Mutating a minibinder against a Bacillota endonuclease

The target was a DNA/RNA non-specific endonuclease from Bacillota, or possibly one domain of it: MPTQKRGAIGMVKPTGWHTIKYDHVDGKYLYNRCHLIGYQLTAENANKQNLITGTRYLNVEGMLPFENLVADYVKETNNHVLYRVTPIFKGNDLVAKGVLIEGKSVEDKGEGVTFNVFCYNTQPKVSIDYKTGYSHLK

The starting design was a 67-residue minibinder: VISVPDPEAEARRLARRLRRRAGTDVPSYANLVVVDPDGDVYRIRILVRRNPDGSLRETVEIEKIRR

The predicted pose of the binder on its target:
Amino acid sequence: MPTQKRGAIGMVKPTGWHTIKYDHVDGKYLYNRCHLIGYQLTAENANKQNLITGTRYLNVEGMLPFENLVADYVKETNNHVLYRVTPIFKGNDLVAKGVLIEGKSVEDKGEGVTFNVFCYNTQPKVSIDYKTGYSHLK
Amino acid sequence: VISVPDPEAEARRLARRLRRRAGTDVPSYANLVVVDPDGDVYRIRILVRRNPDGSLRETVEIEKIRR
Repeated sequence: MPTQKRGAIGMVKPTGWHTIKYDHVDGKYLYNRCHLIGYQLTAENANKQNLITGTRYLNVEGMLPFENLVADYVKETNNHVLYRVTPIFKGNDLVAKGVLIEGKSVEDKGEGVTFNVFCYNTQPKVSIDYKTGYSHLK
Repeated sequence: VISVPDPEAEARRLARRLRRRAGTDVPSYANLVVVDPDGDVYRIRILVRRNPDGSLRETVEIEKIRR
């Protein structure tokens, strides 16, 4: 009997995805799914085109503080933020070198919050082959 | 505006985050308006870029502003 439901995003495997654990990684799994959030993206969050393969470090140490900044702004002002994630790939690599994250508060044309931040898609103590997504301890 | 307990500490925290993430091809920057517990409003502007030789160029500005 199949399970009731898997999370739609949990079934998507972005390019270069590998399910691999390292003891020192918070949460153990090296890779987490990273959403690409553009201006007028479709409602298809599970669409493979809307996700990239990102390390735990990219997600937690890189992106999360700025996601929280956006969430705090929205909660405190009830206004909107345009938030976009742009992956930066070398050549035909399957895994991005990093992401450019951009945010801009809409109603005040960026006065309240504006950021443009590059976040490296790396993991301390792990060597990543960006062509394939395979990895090993340094 | 976002409520923060200490605008100077918030600016230093953001600058550290940007320094760890600055790339050679794309500068990292943030601009935000915050309010402290006394109700004072500040604008924080941070720009960080990494030169090709690996050195950092950083500007951190904190300005108390009026509503």

The site combined a helical surface of the target, including E61, P65, F66, L69, Y73 and E76, with a loop and strand running from E111 to Y120. The binder paired its first strand with that target strand through backbone hydrogen bonds, laid its first helix across both parts of the site, and reached the target's Y73 and E76 with its N-terminal loop.

All structures and effects on binding here were computed from a model's view of the interface, not measured. Each candidate was made from the running best, initially the starting design, and compared with it. Mutations always refer to the binder.

The first candidate, L18S/V33A, was predicted to bind far more weakly. L18 in the binder's first helix had rested on the target's V117, and V33 in its first strand on the target's E111 and G112. The model could not place the variant with confidence. Both mutations removed nonpolar surface, a plausible cause, though their effects could not be separated.

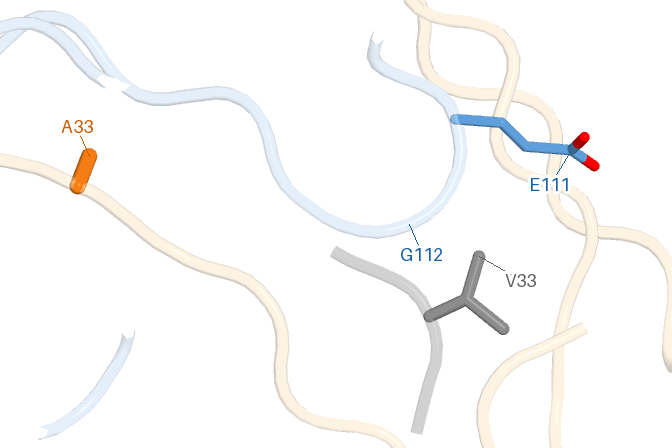
V33A laid onto the earlier design's pose near target E111 and G112, with the old side chain gray, the new one orange and target residues blue. In every panel, a dashed line is a polar contact in that particular model; the discussion ignores those that don't recur across predictions.

S3D, in the N-terminal loop, was predicted to impair binding. Serine had hydrogen bonded to the target's E76 through both backbone and side chain. No reliable pose emerged with aspartate, which probably suffered from offering a negative charge to a glutamate where a hydroxyl donor had been.

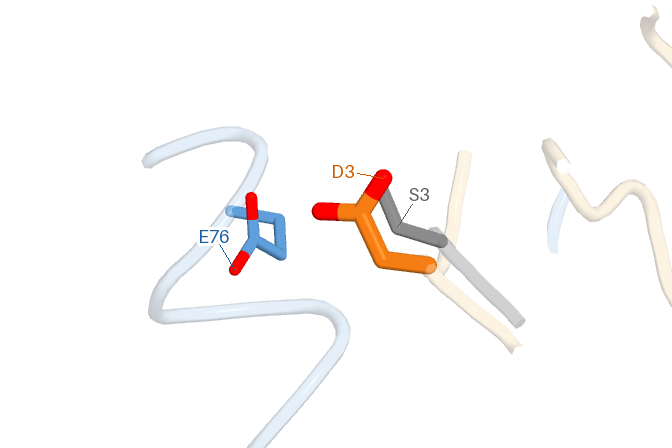
S3D beside the target's E76.

With A30E, the modelled interaction got much weaker. This first-strand alanine had only grazed the target's T114 and F115, and the variant's placement was uncertain. A light contact need not mean an exposed position: glutamate may have brought a charge into nonpolar surroundings with nothing to balance it.

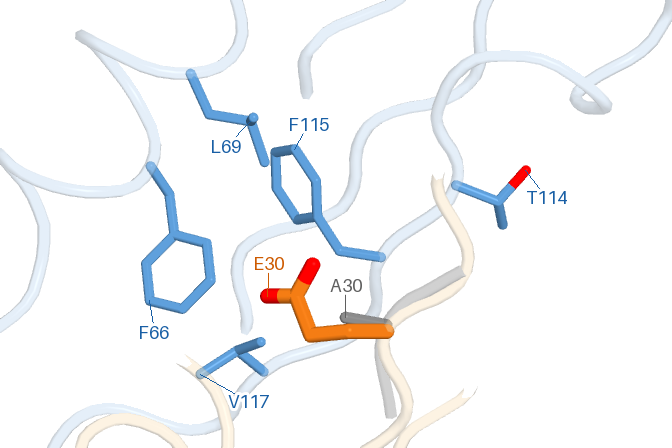
A30E laid onto the earlier pose, with target F66, L69, T114, F115 and V117.

I2H/R20Q was less likely to bind, by the model. The binder's loop residue I2 had leaned on the target's L69 and Y73, while R20 in its helix had formed a salt bridge with the target's E61. There was no trustworthy complex to inspect, but either the more polar histidine or the loss of positive charge could have been responsible.

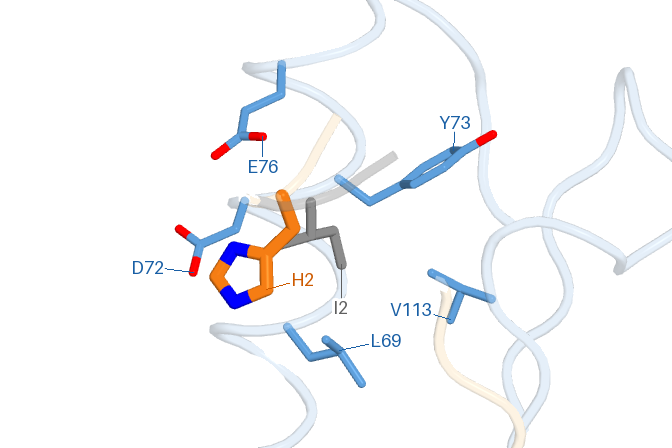
I2H laid onto the earlier pose among target L69, D72, Y73, E76 and V113.

Next came P27V/R43K, which was predicted to bind more weakly. P27, in a binder loop, had just brushed the target's N116, and R43, on the second strand, had made a salt bridge with the target's E111. The model settled on no convincing arrangement. Lysine keeps the charge with less reach, and losing proline can loosen a loop, so either might have mattered.

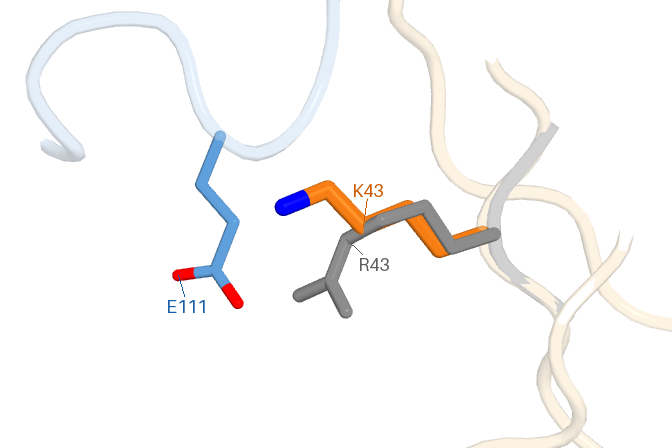
R43K laid onto the earlier pose next to target E111.

S28I weakened the modelled interaction. In the binder's first strand, serine had hydrogen bonded to the backbone of the target's F118. The variant could not be positioned reliably, but an isoleucine side chain cannot make that bond, which suggested that a polar group was useful here.

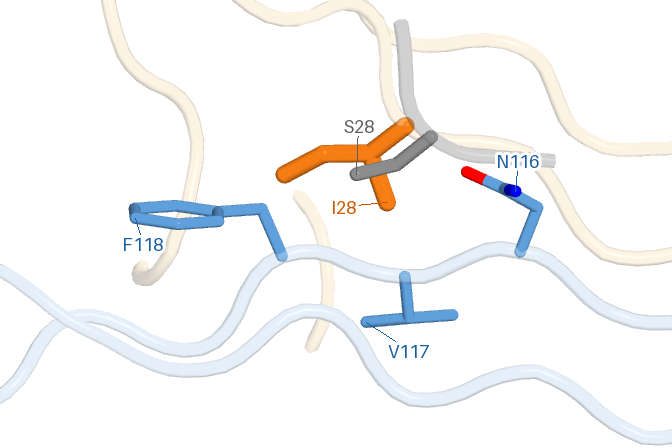
S28I with target N116, V117 and F118.

R17I was predicted to bind more tightly. Arginine at this helix position had lain against the target's P65, whereas isoleucine touched both P65 and F66. Those proline and phenylalanine rings form a nonpolar patch, which probably suited a compact hydrocarbon better than a long, charged side chain. This candidate became the running best.

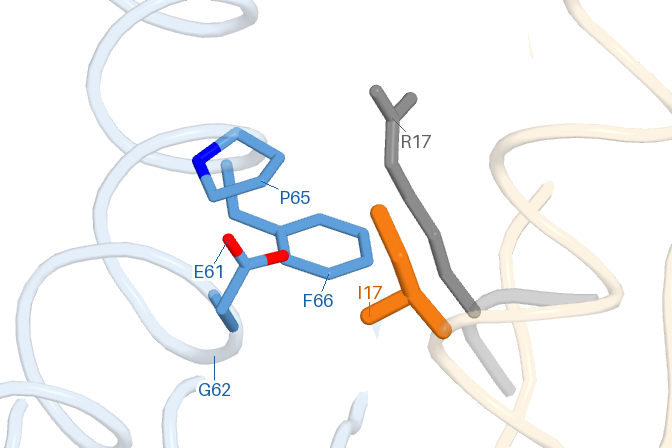
R17I with target E61, G62, P65 and F66.

On that background, I2V/R20D was predicted to impair binding. The shorter valine kept the target's Y73 but no longer reached L69. Aspartate gave up the salt bridge to the target's E61 and found no lasting partner, and the binder's R21 also lost touch with the target's F118. Reduced packing and the charge reversal were both plausible costs.

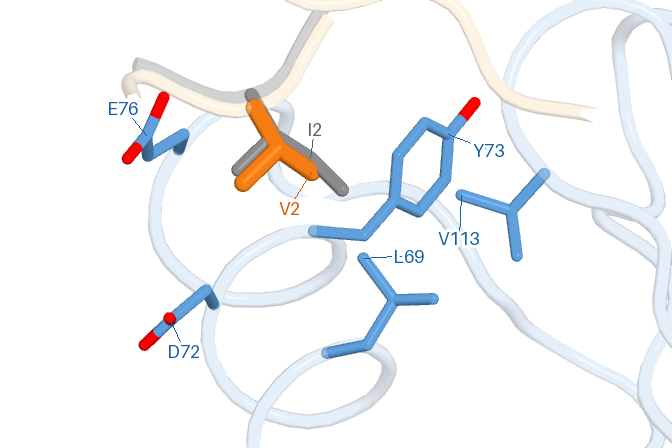
I2V among target L69, D72, Y73, E76 and V113.

R20I/S28Y made the design far less likely to bind, by the model. R20 had paired with the target's E61, while S28 had touched the target's V117 and bonded to the backbone of F118. No dependable pose was found. Isoleucine could not supply the salt bridge, and tyrosine may have been too bulky to stand in for serine.

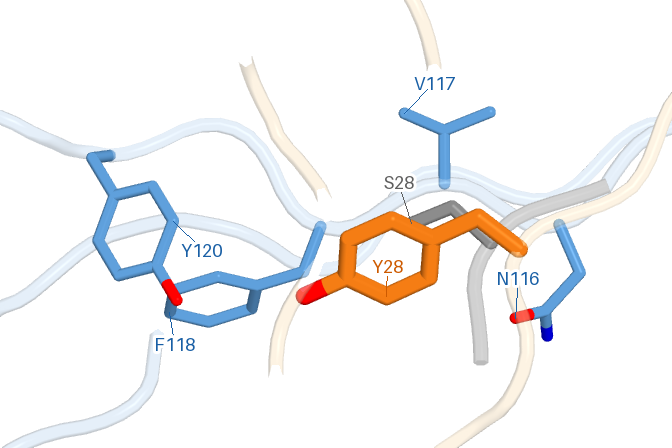
S28Y with target N116, V117, F118 and Y120.

I17V/R21L left predicted binding about the same. Valine still covered the target's P65 and F66. One helical turn along, leucine kept arginine's contacts with the target's G62 and C119 but dropped V117 and F118, while the binder's R20 gained a hydrogen bond to the backbone of target E61. Gains and losses may have balanced, and neither mutation was kept.

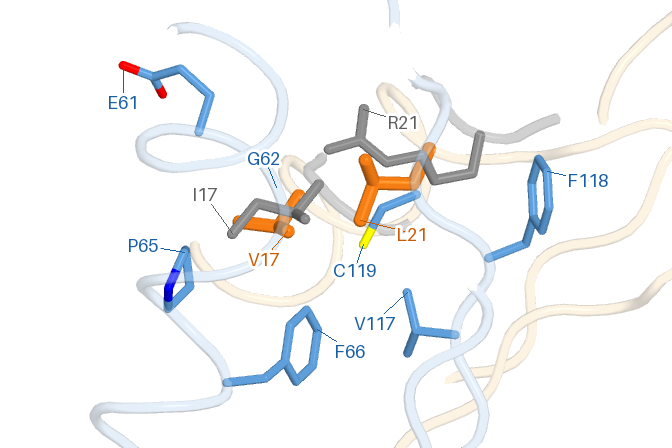
I17V and R21L with target E61, G62, P65, F66, V117, F118 and C119.

With R21N, the modelled interaction got stronger. Arginine had stretched over the target's G62, V117, F118 and C119. Asparagine sat against F118, C119 and Y120 and hydrogen bonded to the Y120 backbone, so its short amide apparently suited the edge of the target strand. The binder's R20 also gained packing and a hydrogen bond with target Y57, and its P27 backbone bonded to target N116. R21N joined R17I in the running best.

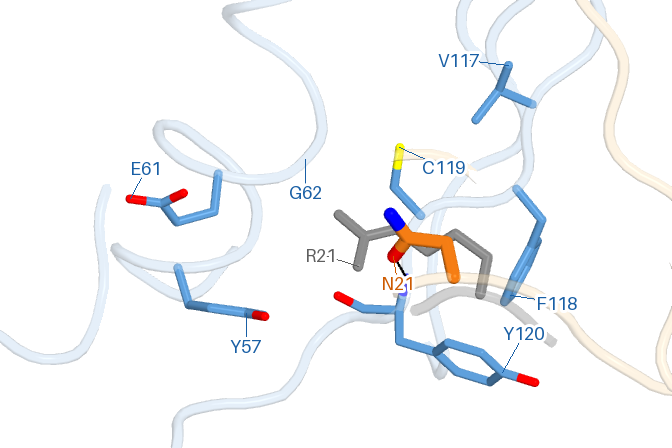
R21N with target Y57, E61, G62 and V117 through Y120.

I2Y/S3N was predicted to bind much more weakly. Tyrosine touched the target's L69 and D72 in place of L69 and Y73. Asparagine retained a side-chain hydrogen bond to the target's E76, but the bond from the binder's backbone disappeared. The larger residues seemed to fit this loop poorly, despite new contacts from the binder's L18 to target F66 and from its R43 to the backbone of target E111.

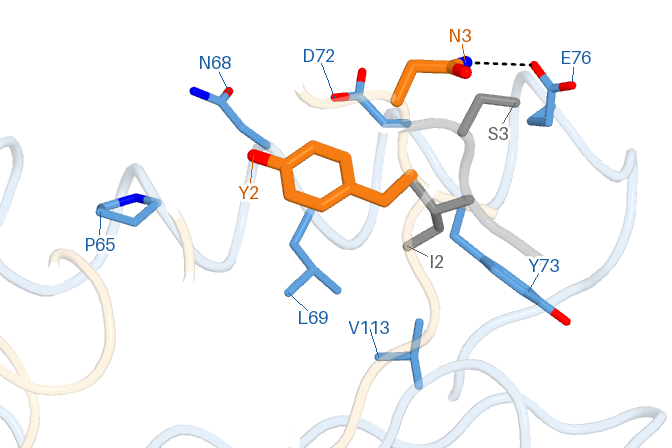
I2Y and S3N with target P65, N68, L69, D72, Y73, E76 and V113.

S28N/N31T, both in the first strand, was predicted to improve binding. N28 preserved the hydrogen bond to the target's F118 backbone and added packing against V117. T31 kept the backbone pairing with the target's T114. Elsewhere, the binder's L18 picked up target F66, and its P27 lost the bond to target N116. Asparagine's fit or threonine's preference for strands could have helped, and both were carried forward.

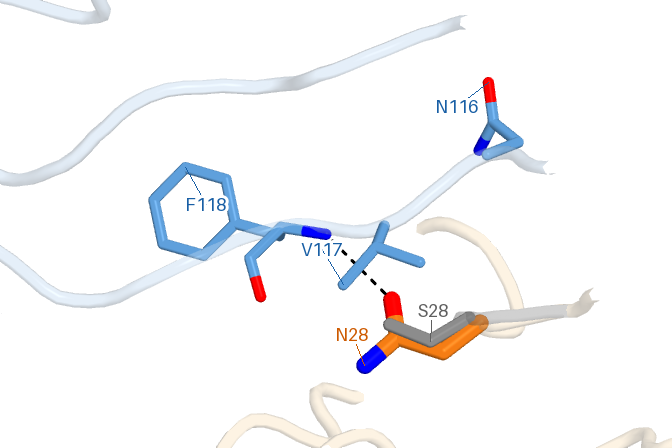
S28N beside target N116, V117 and F118.

L18M/V35R was more likely to bind, by the model. Methionine touched the target's F66 and V117 just as leucine had, and strand position 35 had no persistent target contact before or after. The binder's L14 gained target L69 while its I17 lost target F66. These contacts did not clearly explain the gain. The pair entered the running best.

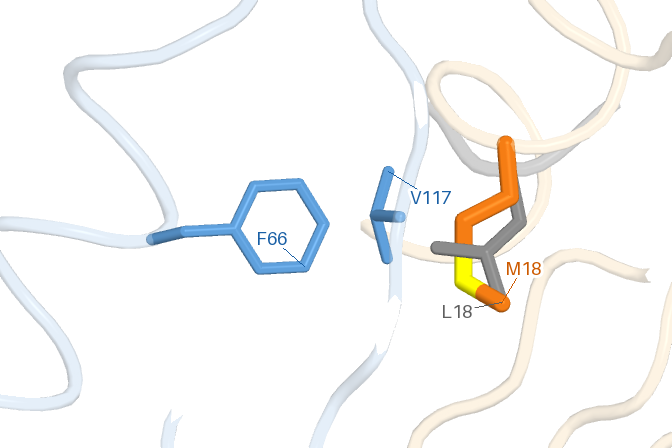
L18M with target F66 and V117.

S3D/N28V greatly weakened the modelled interaction. Aspartate lost serine's hydrogen bonds to the target's E76 and set a like charge close to it. Valine still lay against the target's V117 but could not bond to the F118 backbone. Both lost polar interactions probably counted, and a new contact between the binder's Y29 and target T114 did not compensate.

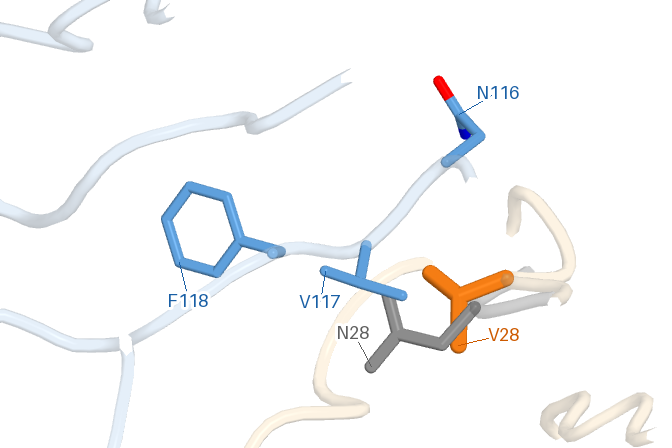
N28V with target N116, V117 and F118.

E10M made little difference to predicted binding. Glutamate in the first helix had scarcely reached the target's L69, and methionine settled against it. Meanwhile the target's V113 traded contact with the binder's I2 for its L32. The added nonpolar contact brought no evident benefit, so the running best stood.

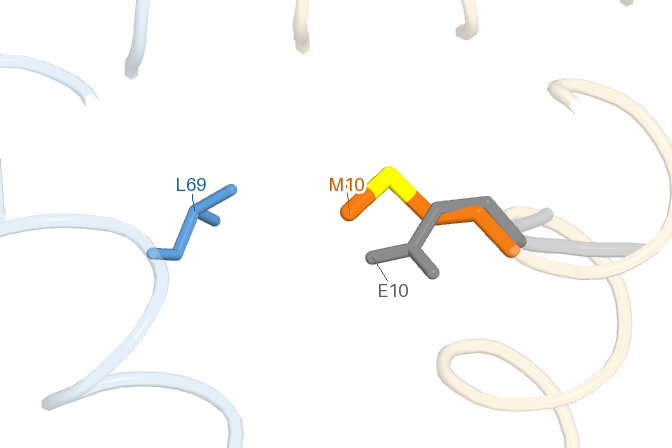
E10M beside target L69.

R16D/A30I was about as likely to bind as the running best, by the model. Helix position 16 had no stable target contact with either charge. Isoleucine at 30 kept alanine's contact with the target's F115 and extended to F66. Among other shifts, the binder's I17 gained target F66 while its M18 lost it, and its R20 stopped packing against target Y57. The candidate was set aside.

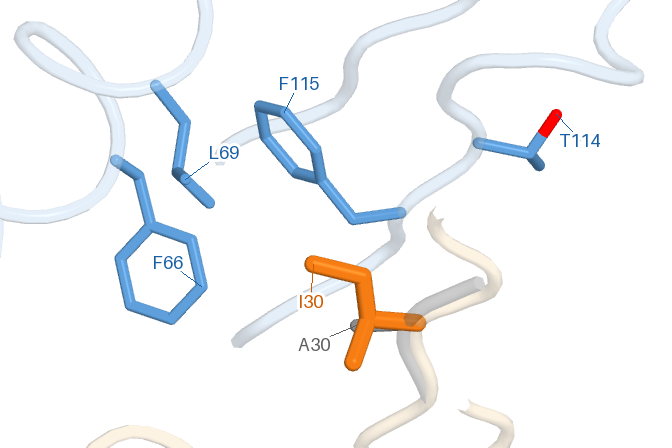
A30I, from R16D/A30I, with target F66, L69, T114 and F115.

With T24P/A30I, the modelled interaction was essentially unchanged. Neither threonine nor proline at loop position 24 engaged the target steadily, and I30 again spanned the target's F66 and F115. Other contacts were reshuffled, with the binder's I2 moving from target V113 to D72 and its V33 losing target E111. Neither mutation was retained.

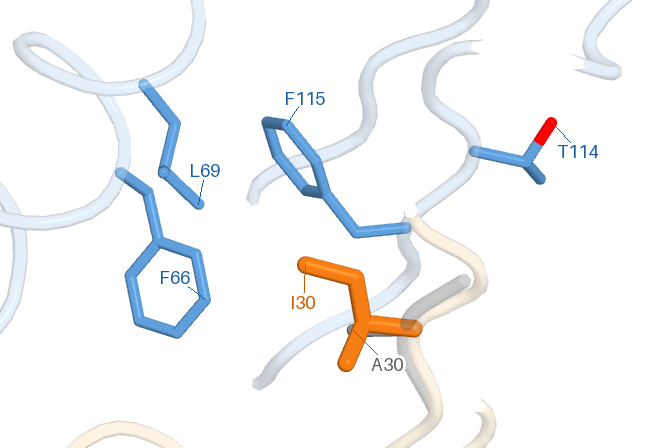
A30I, from T24P/A30I, with target F66, L69, T114 and F115.

A30I alone was predicted to bind about as tightly as the running best, and was not kept. Isoleucine added the target's F66 to F115, and the binder's I17 regained F66, but its V33 again lost target E111. The position apparently had room for a larger nonpolar residue, which redistributed packing without a net gain.

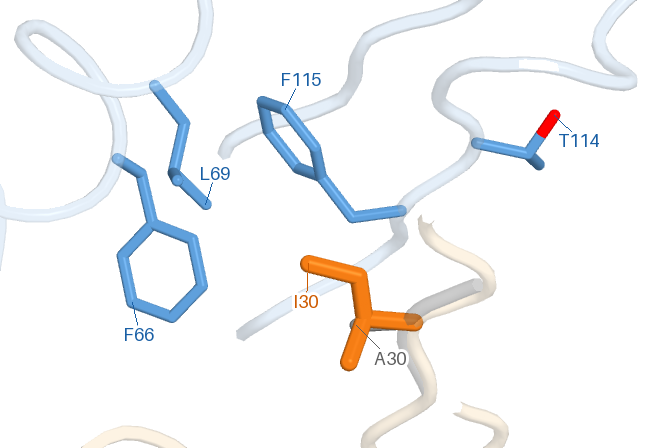
A30I alone, with target F66, L69, T114 and F115.

The overall best design carried R17I/L18M/R21N/S28N/N31T/V35R and was predicted to bind far more tightly than the start, with a confidently modelled interface.

Its sequence was: VISVPDPEAEARRLARIMRRNAGTDVPNYATLVVRDPDGDVYRIRILVRRNPDGSLRETVEIEKIRR

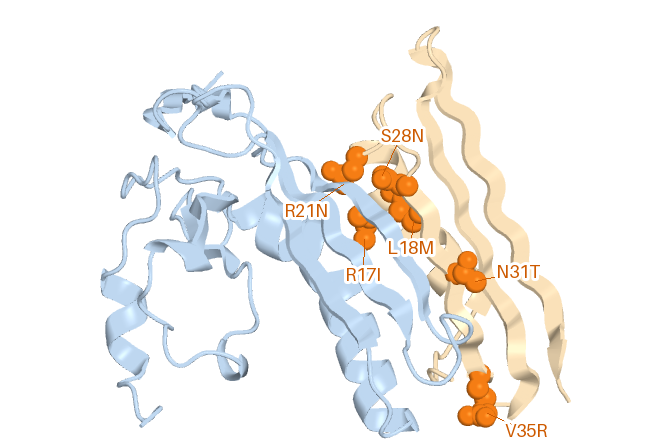
The whole final complex, with the target pale blue, the binder pale orange and side chains that differ from the start as orange spheres.

Against this target, the predictions favored a binder strand whose backbone at positions 29, 31 and 33 paired with the target's N116, T114 and G112. Beside it they favored short polar side chains able to bond to the target's backbone, with asparagine at binder position 21 reaching Y120 and asparagine or serine at 28 reaching F118. Candidates with isoleucine, valine or tyrosine at 28 all fared worse, though only isoleucine was tried alone.

Over the target's P65, F66, L69, Y73 and V117, the predictions favored nonpolar binder residues: isoleucine at 2 and 17, leucine at 14, and methionine or leucine at 18. Binder position 30 accepted alanine or isoleucine, but extra nonpolar contact there or at 10 earned nothing. N28 and T31 arrived together, as did M18 and R35, so none could be credited individually.

The target's glutamates were best served in the models by the binder's S3 at E76, R20 at E61 and R43 at E111, although the arginines were only ever changed alongside other residues. The predictions argued against giving up those partners, against shrinking the nonpolar core of the interface, and against a negative charge at binder position 3 or 30.